A phenylalanine on one helix of the target, a bacterial DUF1330 domain-containing protein, lies at the centre of the binding site, among nonpolar side chains from that helix and the adjoining strands. All structures and binding outcomes below are predictions, with no affinity measurements behind them.

Target sequence: MSANSEKKMFYALNMFDVVDLEKYLAYFSRLPEAAPQYGGRMVAFGRFRDNVAGDLAPRQVLFLVEWESEEAFNRFRDDPELADLHPLRESGTASYIWQTFDGSDMSDPTDVSLDDVLAVLKP

Starting minibinder, 68 residues: MKKYFELSKEEQAKFVKELAPVVKKLEKLGYPLADLLEVIMVLMMGGYPAEQVIEILEDLVDKKERLN

Co-folded model of the target and the binder:
Amino acid sequence: MSANSEKKMFYALNMFDVVDLEKYLAYFSRLPEAAPQYGGRMVAFGRFRDNVAGDLAPRQVLFLVEWESEEAFNRFRDDPELADLHPLRESGTASYIWQTFDGSDMSDPTDVSLDDVLAVLKP
Amino acid sequence: MKKYFELSKEEQAKFVKELAPVVKKLEKLGYPLADLLEVIMVLMMGGYPAEQVIEILEDLVDKKERLN
């Protein structure tokens, strides 16, 4: 249990523009089933409001997904059963940012032991 | 009525072809695309059948057009 990544998550940040609605909807409509089957939870969906600071050109859509682990995310990305899915995302969108982060859900009590945190800080 | 993932591939393609023009129409009526996508995702995650998702959005078109 404690060595399990149950308390630690793997976040995938998606920000993009939609340029072919039919192709994106074909991808998008698969996600409510496919993401949970691979250990993904769709955490947030957002509409661009403002560029408060920074040089990054804005994207129309924010889509944040929480994965149980990097391995879970890689299975979603690389599974041949989903091979038809990713070309739909790629052709339906533009300026796509897909970045990943190790992290934790800060909205729930997280019992991250100090020892575990410090061990992760190895050079 | 079936949820999207219970549809055959042919039925899924039909759903997308039927949904896209409704979304485009709502966008022309002033709803940001990202908000429409969020609504669709929430409905699908909430277990709404695919046909009902389209019907809900079509009803929204009708309501918006009456206000214009």

That phenylalanine is target F28. The binder's second helix lies across it and reaches target F45 and R47 on the strands. The binder's first helix and N-terminal loop follow the target's helical face from L21 to E33. Each mutant is made from the current lead, initially the starting design, and compared with it.

## L33→S

Binder L33, at the start of the second helix, rests against target V18. Serine here is predicted to destabilize the complex greatly. S33 still reaches V18, but the binder's N-terminal loop trades contacts with target R30 and E33 for hydrogen bonds to S29. The small polar side chain probably covers the valine poorly.

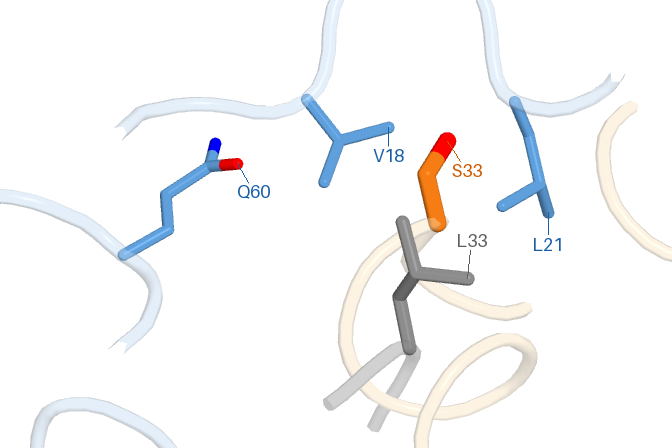
L33→S beside target V18, L21 and Q60, with the old side chain gray, the new one orange and target residues blue. Throughout, dashed lines are the polar contacts of just the one model drawn; only those that persist from model to model count as bonds in the text.

## P32→D + A34→Q + L37→T

Binder P32 and A34 contact target R47, while binder L37 sits among target Y24, F28 and F45. A large destabilization is predicted, and the mutant cannot be placed reliably on the target. Removing leucine from the aromatic cluster is a plausible cause, although the three effects cannot be separated.

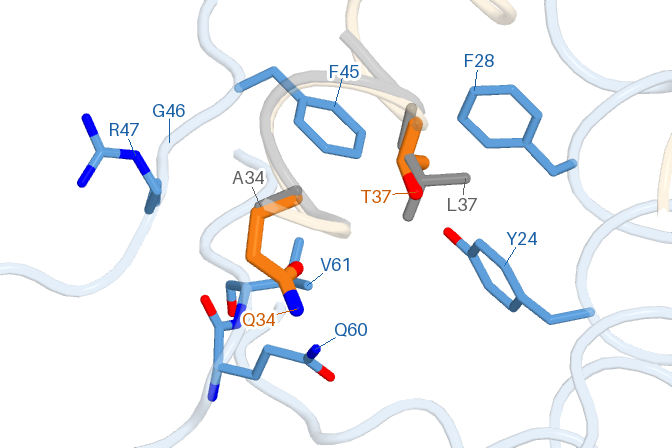
A34→Q + L37→T laid onto the earlier design's pose, near target Y24, F28, F45 and R47.

## V16→N + A34→G + D35→G

V16, on the binder's first helix, touches target E22, L25 and A26. Binder A34 and D35 lie against target R47, with D35 forming a salt bridge. Together the mutations are predicted to destabilize the complex severely. No dependable binding mode emerges. Added polarity, the missing carboxylate and two helix-weakening glycines could each contribute.

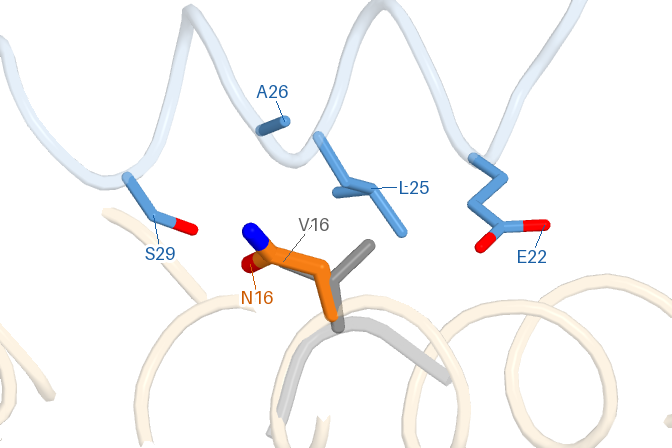
V16→N with target E22, L25, A26 and S29.

## M41→I

Binder M41 extends from the second helix toward target F28, L31, P32 and M42. Isoleucine is predicted to be strongly destabilizing and leaves the binder's position uncertain. Both side chains are hydrophobic, so shape is the likely problem: isoleucine branches next to the backbone and has less reach.

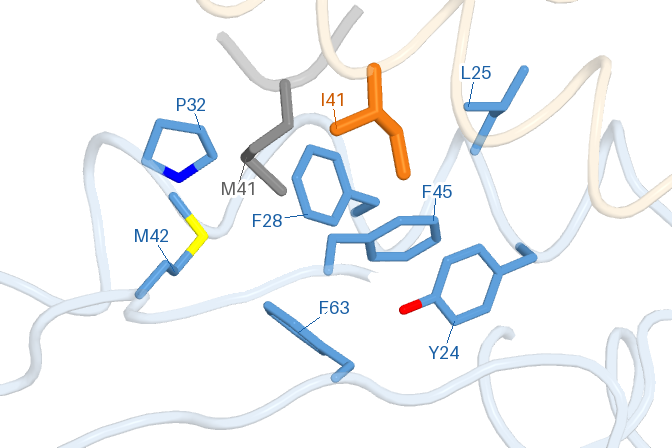
M41→I near target F28, P32, M42 and F45.

## L37→E

This mutation puts a carboxylate where binder L37 meets the rings of target Y24, F28 and F45. The complex is predicted to lose much of its stability, and no reliable arrangement is found. Burying a charge among these rings probably costs its hydration with little in return.

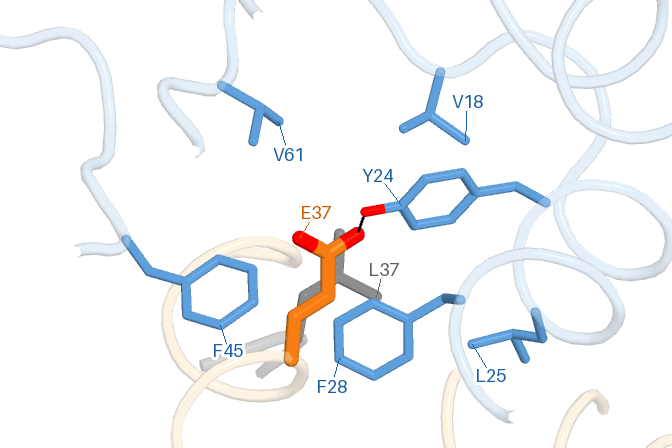
L37→E among target Y24, F28, F45 and V61.

## L33→K

Lysine replaces the binder leucine that covers target V18. The mutation is predicted to destabilize the complex. K33 touches target V18 and V19, but the binder shifts, and its V16 loses target E22 and L25. Lysine's long carbon chain may partly substitute for leucine, which would explain a smaller penalty than serine's.

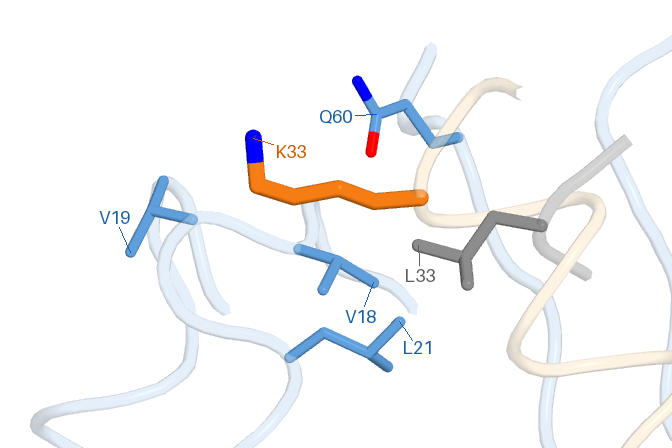
L33→K with target V18, V19, L21 and Q60.

## M41→V

Binder M41, which contacts target F28, L31, P32 and M42, is shortened to valine. The prediction is a sharply destabilized complex, with no well-defined placement of the binder. As with isoleucine, a short, β-branched side chain seems unable to span this pocket.

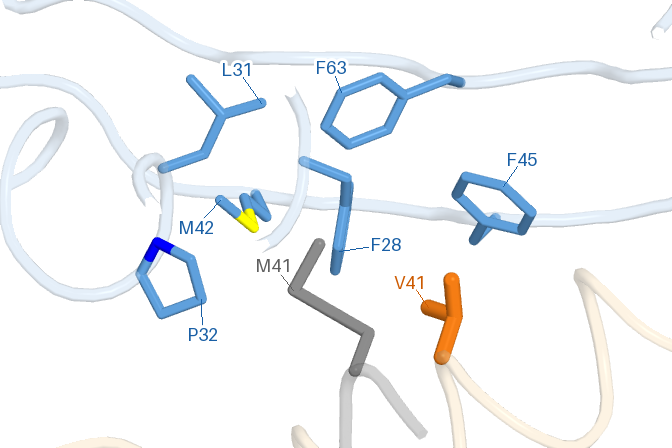
M41→V facing target F28, L31, P32 and M42.

## L37→M

Methionine offers a longer, still nonpolar replacement for binder L37 against target Y24, F28 and F45. It is predicted to destabilize the complex. M37 keeps these partners and adds target V61, so lost contacts do not explain the result. Ordering a more flexible side chain may cost more than the extra contact returns.

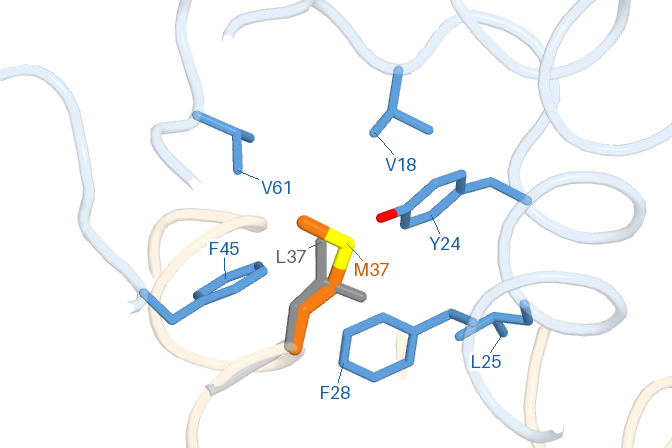
L37→M surrounded by target Y24, F28, F45 and V61.

## E38→Q

E38, on the binder's second helix, lies against target F45. Converting its acid to an amide is predicted to stabilize the complex, and this mutant becomes the current lead. Q38 makes the same contact, so the gain probably comes from a neutral group being easier to bury beside a phenyl ring.

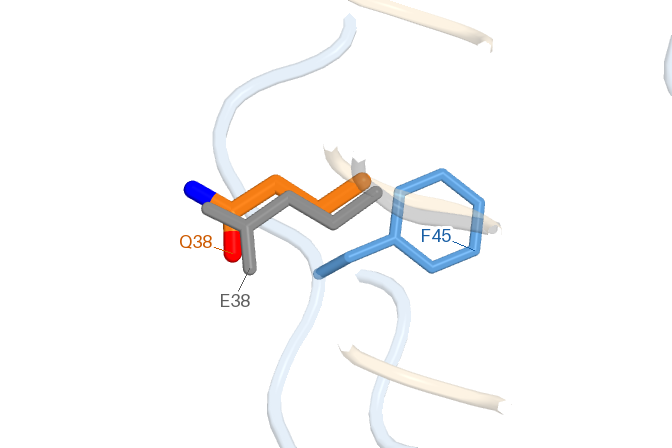
E38→Q next to target F45.

## Q52→N

Binder Q52 sits on the third helix and has no consistent contact with the target. Shortening it, with Q38 carried forward, leaves predicted stability essentially unchanged, and the mutation is not kept. N52 also stays clear of the target, which likely explains the indifference.

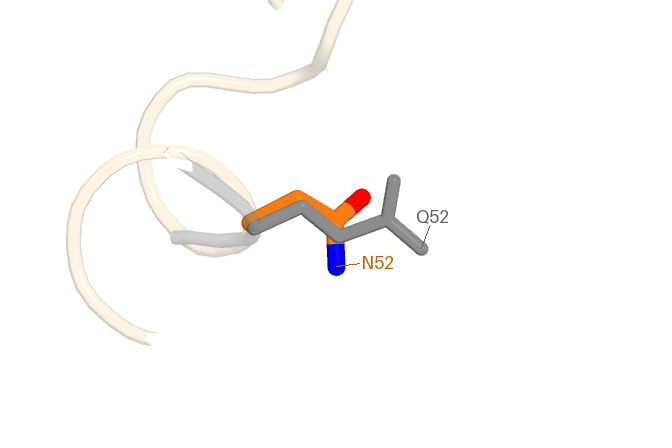
Q52→N, with no target residue near enough to draw.

## F15→L

F15, on the binder's first helix, only grazes target S29. Leucine in its place is predicted to destabilize the complex. L15 makes no lasting target contact, but so small a loss hardly explains the outcome. The ring may instead help support the binder's own fold.

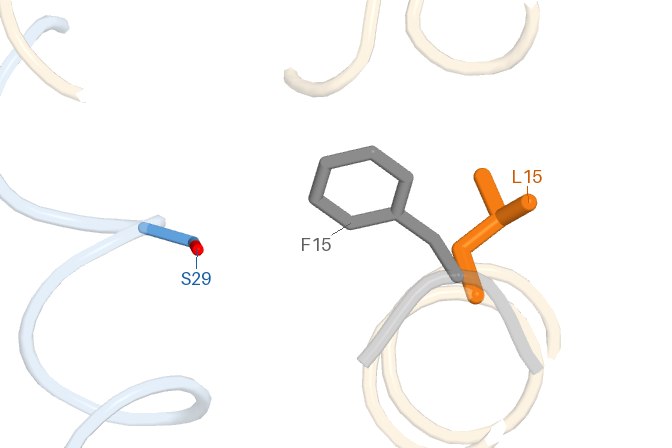
F15→L near target S29.

## Y4→L

In the binder's N-terminal loop, Y4 lies across target S29 and R30. Destabilization is predicted for the leucine mutant. L4 keeps S29 but loses R30, and new contacts elsewhere, including binder Q12 with target R30, do not compensate. A broad ring probably suits the arginine's flank better.

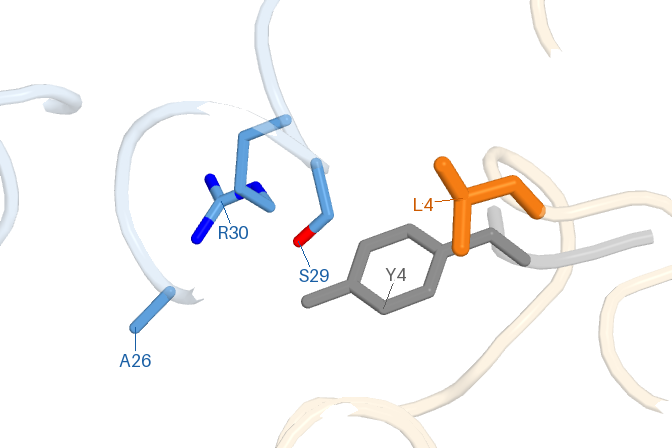
Y4→L beside target A26, S29 and R30.

## Y4→I + D35→E + I40→E

Binder Y4 contacts target S29 and R30, binder D35 pairs with target R47, and binder I40 rests on target F28. This combination is predicted to destabilize the complex greatly. E35 preserves the salt bridge, but I4 loses R30, and E40 leaves F28 and merely brushes target L25. Binder L37 also loses F28, while binder K9 gains a salt bridge to target D84. Charge beside the hydrophobic centre is the likeliest cause, though it is not tested alone.

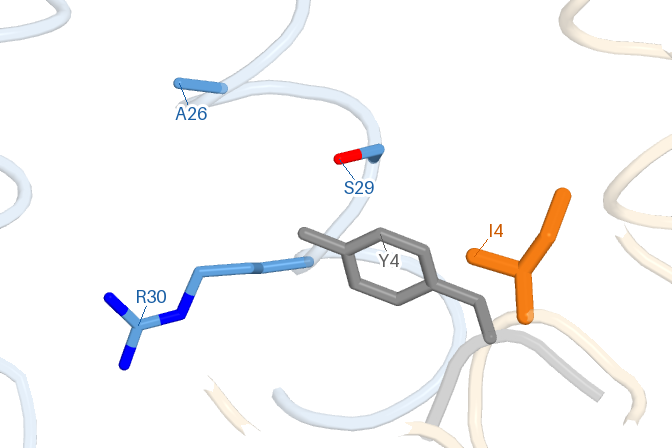
Y4→I with target A26, S29 and R30.

## V23→F

Binder V23, on the first helix, touches target L21. Enlarging it to phenylalanine is predicted to destabilize the complex. F23 retains L21 and adds target L25, so the contacts offer no clear explanation. The ring may crowd the space between the helices.

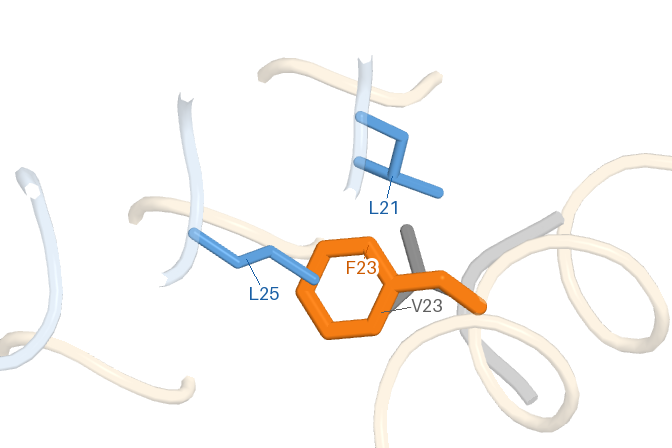
V23→F against target L21 and L25.

## F5→W

F5, in the binder's N-terminal loop, lies on target E33. Tryptophan is predicted neither to stabilize nor to destabilize the complex appreciably, so the current lead stands. W5 reaches target P32 as well as E33, but extra aromatic surface apparently adds little at this edge.

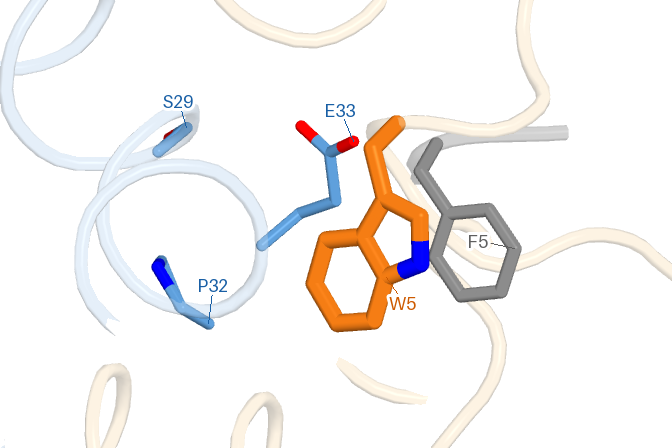
F5→W near target S29, P32 and E33.

## F5→K + V16→I + Q38→F

Binder F5 touches target E33, binder V16 meets target E22, L25 and A26, and binder Q38 lies on target F45. The predicted effect is a large destabilization. No trustworthy binding geometry is obtained, so new contacts cannot be assigned. A rigid ring at position 38 may crowd F45, but the mutations are not separated.

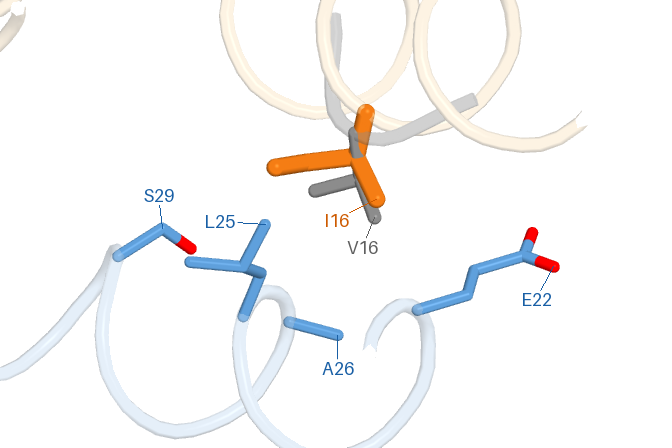
V16→I beside target E22, L25, A26 and S29.

## F5→S + V16→I + M41→Y

In the current lead, F5 contacts target E33 and V16 contacts target E22, L25 and A26. Binder M41 touches target F28, L31, P32, M42 and F45. The mutations are together predicted to stabilize the complex, and all three are carried forward.

S5 hydrogen-bonds to E33, while I16 and Y41 keep their predecessors' partners. Binder K17 gains a salt bridge to target E22, binder L37 exchanges target F45 for V61, and binder M45 exchanges target M42 for P36. Tyrosine plausibly supplies the reach that isoleucine and valine lack, and serine may suit a glutamate neighbour, but no single mutation can be credited.

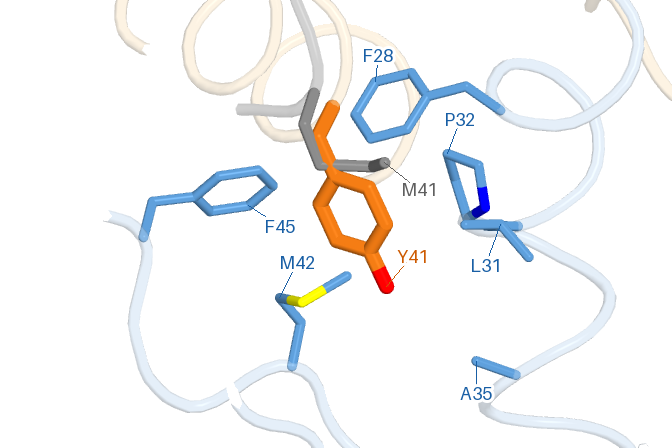
M41→Y among target F28, L31, P32, A35, M42 and F45.

## Resulting design and site preferences

The best design overall carries F5→S + V16→I + E38→Q + M41→Y and is predicted to form a far more stable complex than the starting binder.

Final sequence: MKKYSELSKEEQAKFIKELAPVVKKLEKLGYPLADLLQVIYVLMMGGYPAEQVIEILEDLVDKKERLN

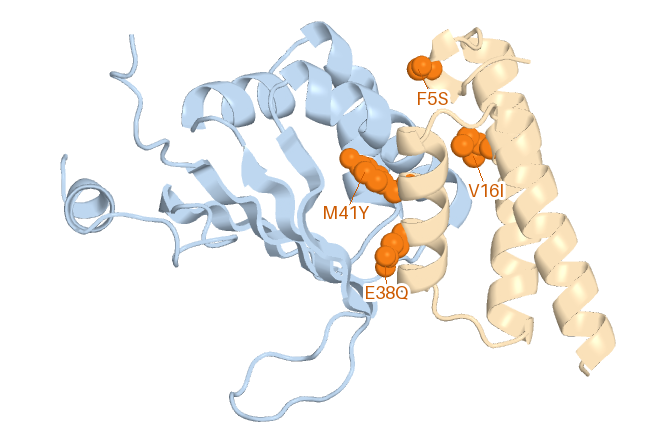
The whole final complex, with the target pale blue, the binder pale orange and side chains that differ from the start as orange spheres.

The predictions favor an uncharged, largely hydrophobic face on the binder's second helix, covering target F28 and F45. Binder position 37 does best with leucine, and position 41 with a long or aromatic side chain such as methionine or tyrosine. Glutamine is preferred to glutamate at 38, leucine at 33 covers target V18, and isoleucine at 40 stays on target F28.

Around this centre, the predictions favor aromatic residues at binder positions 4 and 15 and compact aliphatic ones at 16 and 23. In the best design, binder S5, K17 and D35 meet target E33, E22 and R47, respectively, although the separate value of these polar pairs is untested.

The changes to avoid are charge in the aromatic cluster, short β-branched residues at binder position 41, polar residues at 33, and bulky rings at 23 and possibly 38. Touching more target residues does not by itself improve predicted stability, so each side chain should match the shape and polarity of the surface it covers.